Interviewer: The target is the hydrogenase assembly chaperone HypC/HupF from Pseudomonadota: MCLAVPMQVLEVNGLIARCSALGELRDLNLVLLMHEDIRPGDHLVAHRGQALRRVSAQEAAESLALFEQMLVAPATALEQP

The starting binder is a nanobody of 123 residues: QVQLVETGGGLVQAGGSLRLSCAASGSISSIDSMGWFRQAPGKEREFVATIFWDDGSTYYADSVKGRFTISRDNGKNMVYLQMHSLKPEDTAIYYCAAFEGDRSRGGSWIAYWGQGTQVTVSS

In silico complex, binder last:
Amino acid sequence: MCLAVPMQVLEVNGLIARCSALGELRDLNLVLLMHEDIRPGDHLVAHRGQALRRVSAQEAAESLALFEQMLVAPATALEQP
Amino acid sequence: QVQLVETGGGLVQAGGSLRLSCAASGSISSIDSMGWFRQAPGKEREFVATIFWDDGSTYYADSVKGRFTISRDNGKNMVYLQMHSLKPEDTAIYYCAAFEGDRSRGGSWIAYWGQGTQVTVSS
């Protein structure tokens, strides 16, 4: 299964953004967003290495939280109230 | 290498329609997506629409949503931009673009650009 997670921009060099997600560094092509002022700290969603849109920090956090819940086994049931 | 040739540009009155075509040739088996960009005089080139080869998904700039449709020829090297309800603000040189990436690994991108076709929308 291919899950799309938001990626945070660490640096921008021309139309290439060096981004971080889930402990991995990955370069994104910014050509679809060339009219926008993409800056370090921005959050992007991508398809096949192309950034498609900027998302808010709140949307990015919500998406990551949902993604992490999907990856966590039911081990949270091991923590008794 | 990939070569792109645009056709279909021209002069049209506001409210009119045009259909742009882009033919890709060369080493096209590695293309992940194709799309359209435009550049009006004195402005930066901006994204218009893209279509991904793997699943046919499409994405549009907000300024053209509902008026423009990108499509492709299945299994072929053609991409189309059907434009309706054209406005003077749509006047620009329209460029076809193709993007190549590494499908098996994260990687660098190669962008190919056509020569452009002029679209002029008169009021």
């Amino acid at each position: 299964m291919c899950l799309a997670v938001p990626m945070q921009v660490l640096e921008v060099n021309g139309l290439i953004a060096r981004c971080s997600a889930l402990g991995e560094l990955r370069d994104l092509n910014l050509v679809l967003l060339m009219h926008e002022d993409i800056r370090p700290g921005d959050h992007l969603v991508a398809h096949r290495g192309q950034a498609l849109r900027r998302v808010s920090a709140q949307e990015a956090a919500e998406s990551l939280a949902l993604f992490e819940q999907m990856l966590v086994a039911p081990a949270t049931a091991l923590e008794q109230p | 290498q990939v070569q792109l040739v645009e056709t279909g540009g021209g002069l049209v009155q506001a409210g009119g329609s045009l259909r742009l075509s882009c033919a890709a040739s060369g080493s096209i088996s590695s293309i992940d997506s194709m799309g359209w960009f435009r550049q009006a005089p004195g402005k930066e080139r901006e994204f218009v629409a893209t279509i991904f080869w793997d699943d046919g998904s499409t994405y549009y700039a907000d300024s053209v949503k509902g008026r423009f449709t990108i499509s492709r020829d299945n299994g072929k090297n053609m991409v189309y931009l059907q434009m309706h309800s054209l406005k003077p603000e749509d006047t620009a040189i329209y460029y076809c673009a193709a993007f190549e990436g590494d499908r098996s690994r994260g990687g660098s991108w190669i962008a190919y650009w056509g020569q452009g076709t002029q679209v002029t929308v008169s009021s």

Which part of the target are we looking at?

Designer: A patch where strand residues I16, N29, H47, Q50 and L52 meet loop residues L15, V31, L32, M34, H35, R48 and G49. It mixes hydrophobic side chains with amides, histidines and an arginine. All structures and binding changes here are computed, with nothing measured at the bench. Nanobody positions are numbered straight along the chain, without an antibody scheme.

Interviewer: The first round is S33L, in the nanobody's CDR1. What happens?

Designer: Predicted affinity falls. Leucine replaces a small hydroxyl-bearing side chain with a larger, greasy one. Neither the starting design nor this variant can be placed reliably on the target, so I can't point to a contact that explains it.

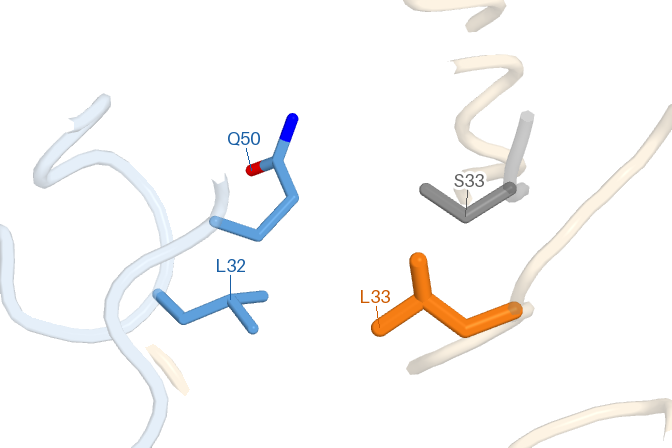
S33L near target L32 and Q50, with the old side chain in gray, the new one in orange and target residues in blue. The close-ups each come from a single predicted structure, whose polar contacts are dashed; the text counts only contacts that most of the models share.

Interviewer: What about Y59D, in CDR2?

Designer: It is predicted to bind worse than the start, which remains the best design so far. An aromatic ring gives way to a short, negatively charged side chain, and the docking stays uncertain.

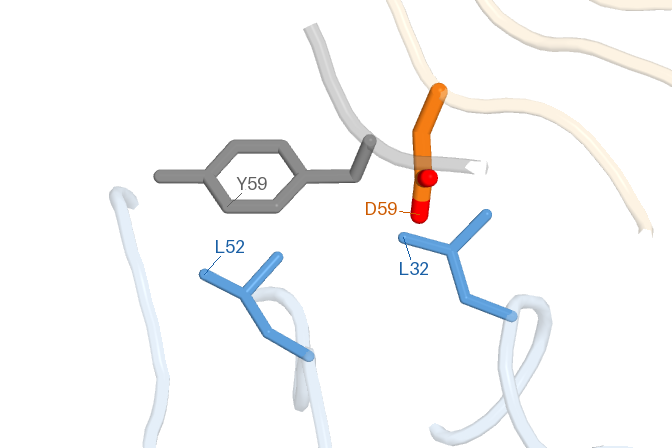
Y59D, with target L32 and L52.

Interviewer: And removing a charge from CDR2, with D55S?

Designer: Predicted affinity is about unchanged. Serine keeps the position small and polar, but with no dependable complex for either version, their contacts can't be compared. The aspartate stays.

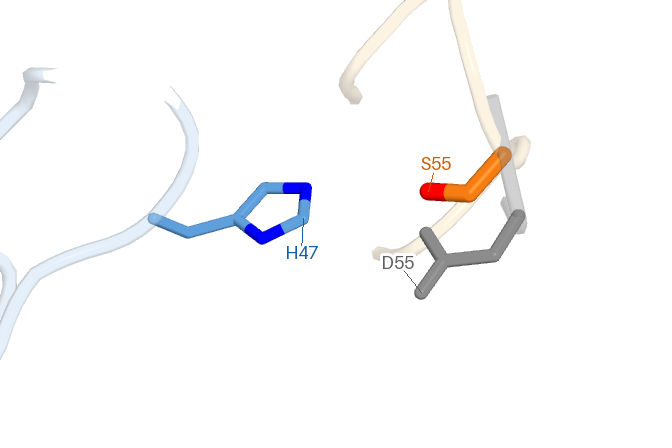
D55S, shown with target H47.

Interviewer: How does F52V fare, in the same loop?

Designer: The calculation disfavors it. Valine is still hydrophobic but offers much less surface than phenylalanine. That may be the cost, although the binding geometry is too unsettled to tell.

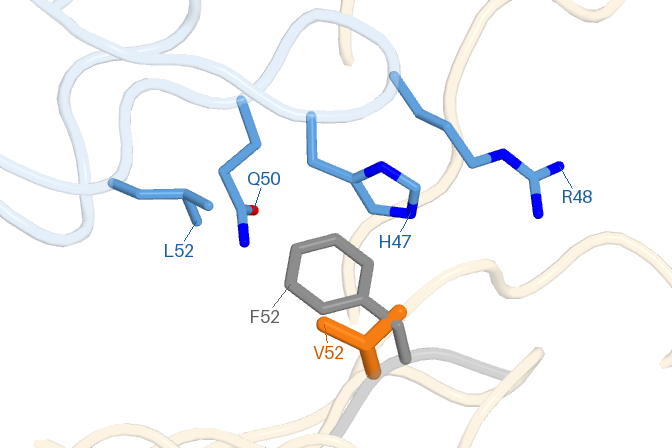
F52V alongside target H47, R48, Q50 and L52.

Interviewer: Moving to CDR3, what does F99W do?

Designer: It is predicted to be harmful. Tryptophan keeps the aromatic character while adding bulk and a hydrogen-bond donor, and the nanobody still finds no clear seat on the target.

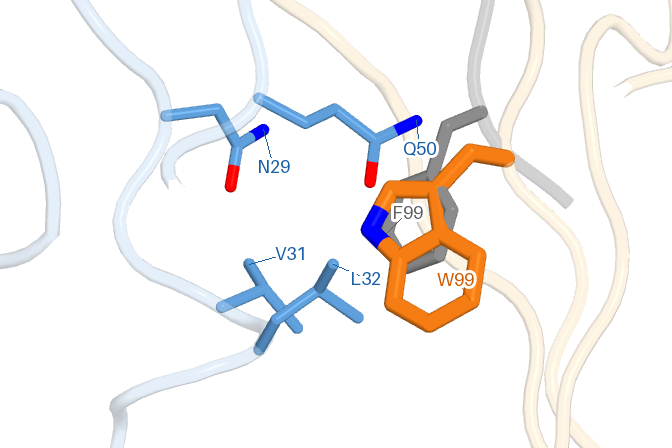
F99W, with target N29, V31, L32 and Q50.

Interviewer: Back in CDR2, what about Y59V?

Designer: Predicted affinity drops below that of the start. Valine has neither the reach of tyrosine nor a side chain that can hydrogen-bond, but no trustworthy contacts show which loss matters.

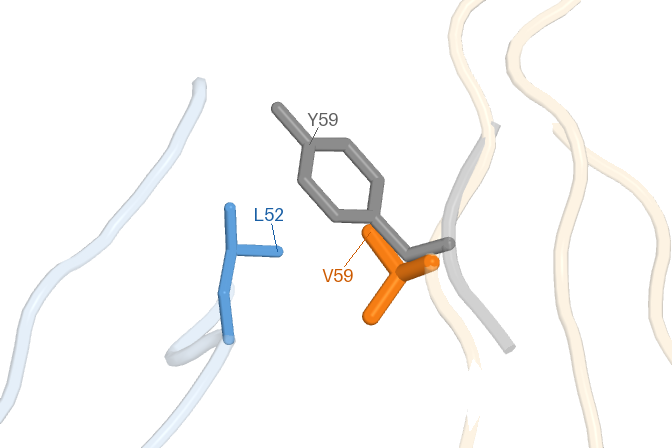
Y59V, shown with target L52.

Interviewer: D32W puts a large ring into CDR1. What is the result?

Designer: The variant is predicted to bind worse. It removes a negative charge and adds considerable bulk in one step, and without a settled complex I can't separate the two effects.

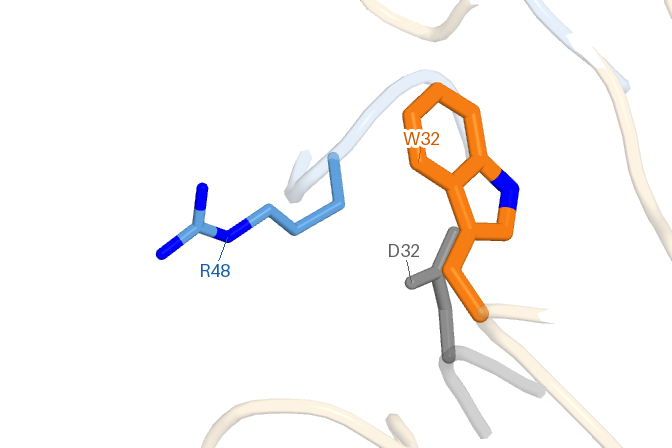
D32W and target R48.

Interviewer: And W109Q, which takes a large ring out of CDR3?

Designer: That is disfavored by the calculation too. Glutamine is flexible and polar, and lacks tryptophan's broad, flat face. The ring might serve the interface or the loop's own shape; the uncertain models don't say.

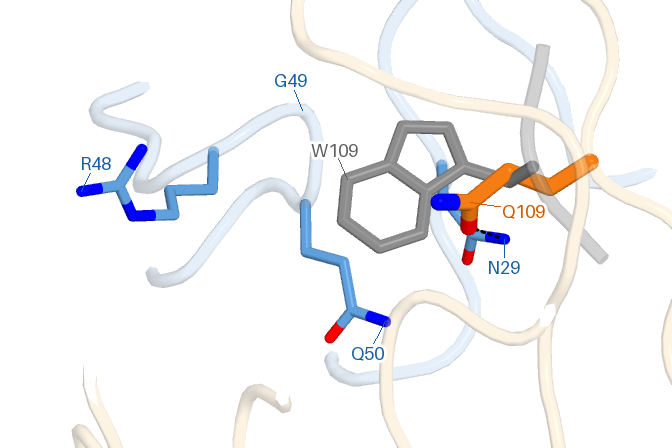
W109Q, with target N29, R48, G49 and Q50.

Interviewer: What does S33G do in CDR1?

Designer: It lowers predicted affinity. Glycine removes the hydroxyl and loosens the backbone. Placement remains doubtful, but shrinking this residue and enlarging it have now both been unfavorable.

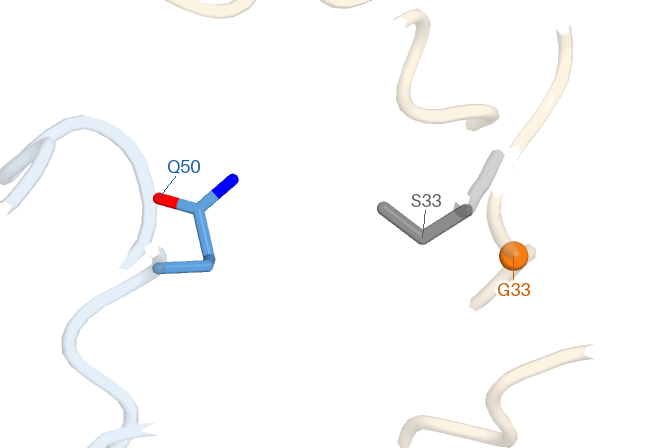
S33G, shown with target Q50.

Interviewer: How about a positive charge in CDR3, with F99K?

Designer: The mutation is predicted to be harmful. Lysine swaps a rigid hydrophobic ring for a flexible chain whose charged tip is costly to bury. That is only general chemistry, since neither version docks convincingly.

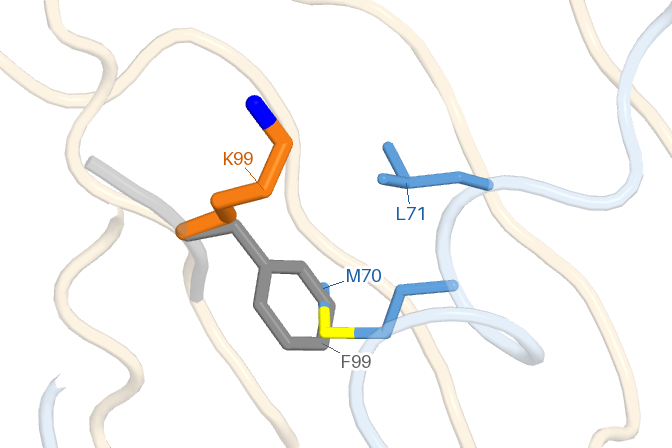
F99K with target M70 and L71, the old binder laid onto the new pose.

Interviewer: What comes of Y59P?

Designer: Predicted affinity falls again. Proline removes the aromatic ring, restricts the backbone and takes away its amide hydrogen. Any of these could matter, and there is no reliable interface to inspect.

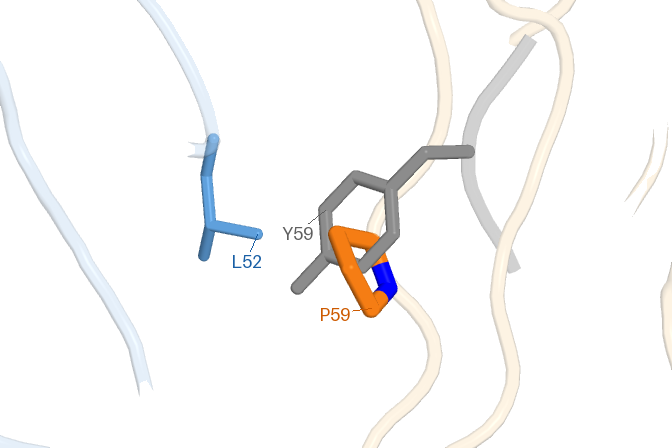
Y59P and target L52.

Interviewer: And S33Y?

Designer: It is predicted to bind worse than the start. Tyrosine keeps a hydroxyl but carries it much farther from the backbone. The contacts are unresolved, though the result suggests that just any hydroxyl won't do here.

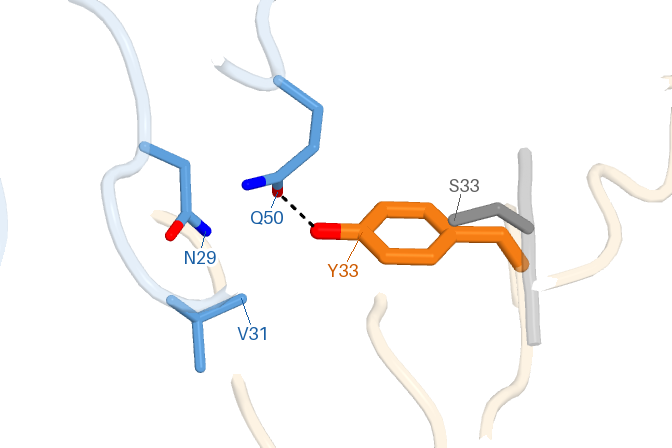
S33Y alongside target N29, V31 and Q50.

Interviewer: What about F99T?

Designer: The calculation disfavors it, again without a clear binding arrangement. Small, polar threonine joins tryptophan and lysine in doing worse than phenylalanine, so I infer that this position suits a hydrophobic ring of moderate size.

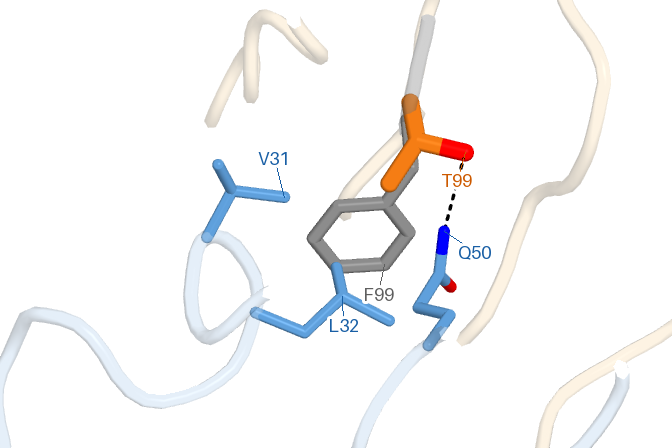
F99T with target V31, L32 and Q50, the old binder laid onto the new pose.

Interviewer: How does Y59N compare with the best design so far?

Designer: It is predicted to be harmless, with no real gain. Asparagine is close to aspartate in size, but it is neutral and can donate a hydrogen bond. The docking is still ambiguous, and we keep the starting design.

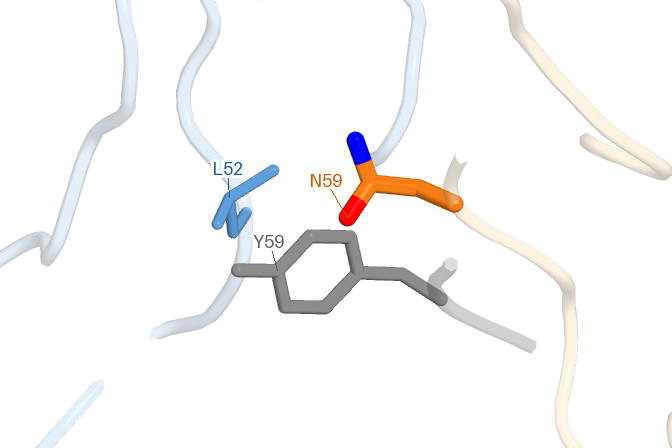
Y59N, shown with target L52.

Interviewer: And Y59H?

Designer: The modelled interface improves, and this becomes the best design so far. With tyrosine there was no dependable placement. Now the nanobody has one, with its H59 hydrogen-bonding to the backbone of target L52 and resting against target L52 and R53.

Interviewer: Why might histidine behave differently from the other residues there?

Designer: My inference is that it pairs a flat ring with a hydrogen-bonding nitrogen at a suitable distance. Tyrosine holds its polar group farther out, and asparagine has a polar group but no ring. Aspartate has no ring and adds a charge, while valine and proline have no polar side-chain group at all.

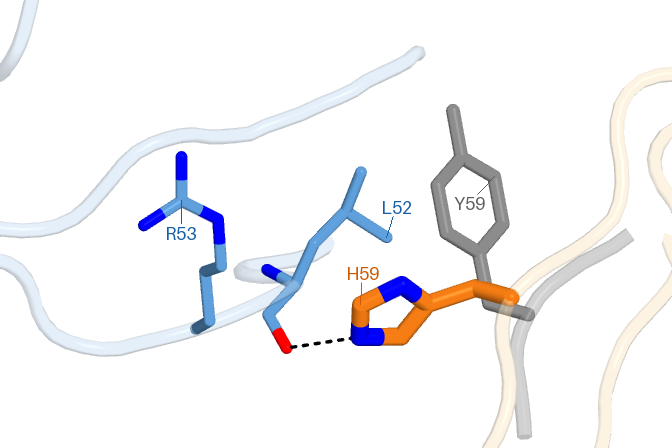
Y59H, with target L52 and R53.

Interviewer: With Y59H in place, what does A111Y do in CDR3?

Designer: Predicted affinity rises, so Y59H+A111Y is now the best design so far. Alanine makes no consistent contact with the target, whereas tyrosine lies against target V31 and hydrogen-bonds to target Q50. A ring tipped with a hydroxyl suits a spot where a hydrophobic side chain sits near an amide. There is a trade, as the nanobody's F99 loses touch with target V31 and its W109 with target Q50, but the new contacts appear to outweigh that.

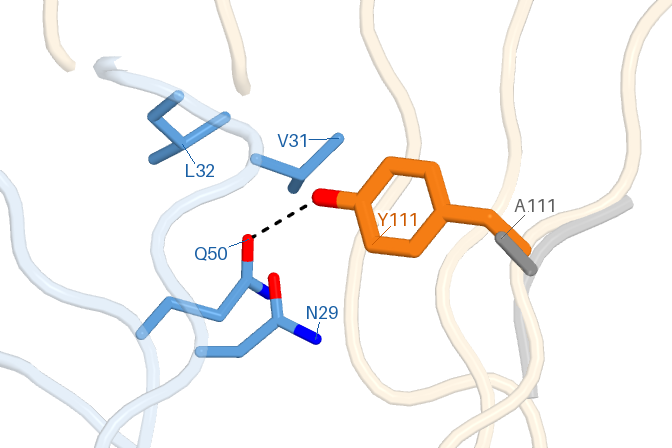
A111Y alongside target N29, V31, L32 and Q50.

Interviewer: S33L comes up again, this time on top of Y59H+A111Y. What happens?

Designer: Predicted affinity falls sharply. In the best design so far, the nanobody's S33 hydrogen-bonds to target Q50. Leucine cannot make that bond, and the variant no longer has a well-defined position on the target. The likely need is for a hydroxyl close to the backbone, which also fits the earlier rounds: glycine has none, and tyrosine's is at the end of a bulky ring. Serine stays.

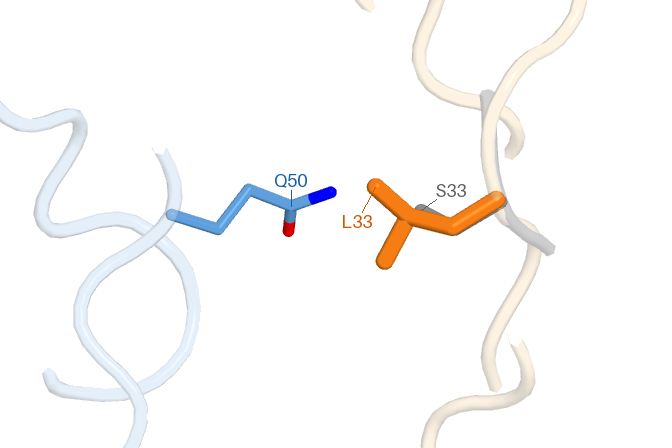
S33L with target Q50, the variant laid onto the earlier design's pose.

Interviewer: What about Y111R, in CDR3?

Designer: The modelled interface deteriorates. Tyrosine's contact with target V31 and its hydrogen bond to target Q50 both go, and arginine finds no lasting partner. The nanobody shifts: its F99 regains target V31, and its S108 touches target Q50 and makes a backbone-to-backbone hydrogen bond with target R48. Those gains apparently don't compensate. Like alanine, arginine lacks an aromatic ring to cover the valine, which probably explains why tyrosine does better than both. We stay with Y59H+A111Y.

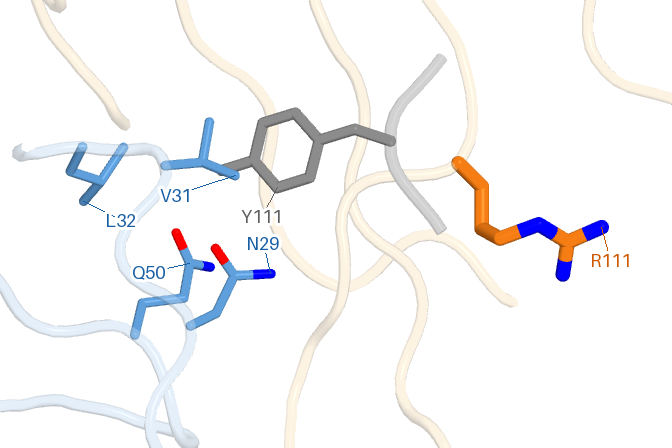
Y111R, with target N29, V31, L32 and Q50.

Interviewer: And G101Y, also in CDR3?

Designer: That variant is predicted to bind far better, and the mutation is kept. Yet neither the glycine nor the tyrosine makes a persistent contact with the target. The changes come elsewhere. In CDR2, T50 now sits against target L32, and D55 and S57 both hydrogen-bond to target H47. Meanwhile the nanobody's D32 loses a salt bridge to target R48, its D54 loses a hydrogen bond to target H47, and its F99 leaves target Q50.

Interviewer: How can a residue act without touching the target?

Designer: Glycine allows many backbone shapes, so tyrosine may restrict CDR3 or brace it against the rest of the nanobody, changing how the neighboring loops meet the target. That is an inference, and the contacts alone don't explain a gain this large.

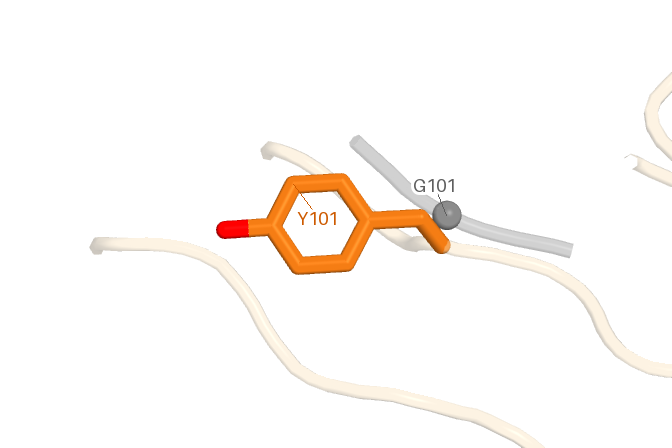
G101Y, with no target residue close enough to be drawn.

Interviewer: Which design is best overall?

Designer: Y59H+G101Y+A111Y. It is predicted to bind far better than the start, and its interface is modelled with confidence. Its sequence is: QVQLVETGGGLVQAGGSLRLSCAASGSISSIDSMGWFRQAPGKEREFVATIFWDDGSTHYADSVKGRFTISRDNGKNMVYLQMHSLKPEDTAIYYCAAFEYDRSRGGSWIYYWGQGTQVTVSS

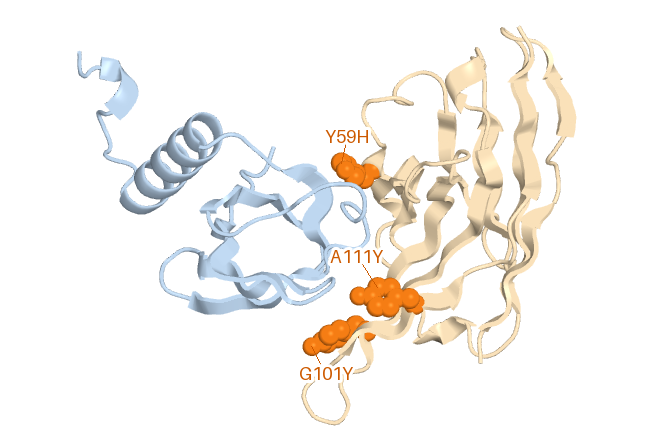
The whole final complex, with the target in pale blue, the binder in pale orange and the side chains that differ from the start as orange spheres.

Interviewer: So what does this target want from a binder?

Designer: The predictions favor aromatic cover for its hydrophobic patch. The nanobody's F99, Y111 and framework W113 gather on target V31. In this final model, Y111 also reaches target L15 and N29, and its hydrogen bond goes to N29 instead of Q50. Framework F37 covers target V31, L32 and M34, while the nanobody's F47 and T50 meet target L32 and its E46 meets target H35. The roles of those framework residues and T50 rest on the modelled structure alone, since none was mutated.

Around target H47 to L52, the predictions favor broad rings with well-placed polar groups beside them. The nanobody's F52 spans target H47, R48, Q50 and L52, and its W109 lies against target N29, G49 and Q50. Its S33 hydrogen-bonds to target Q50 and its H59 to the backbone of target L52. Its D54 forms a salt bridge with target R48, and its D55 and S57 hydrogen-bond to target H47. Away from direct contact, tyrosine is strongly favored over glycine at nanobody position 101.

Interviewer: And what should a design avoid?

Designer: In the nanobody, the predictions argue most strongly against losing the small hydroxyl-bearing side chain at 33, and they also disfavor alanine or arginine at 111. More tentatively, because those rounds lack a reliable complex, they favor keeping D32, F52, F99 and W109, and avoiding aspartate, valine or proline at 59.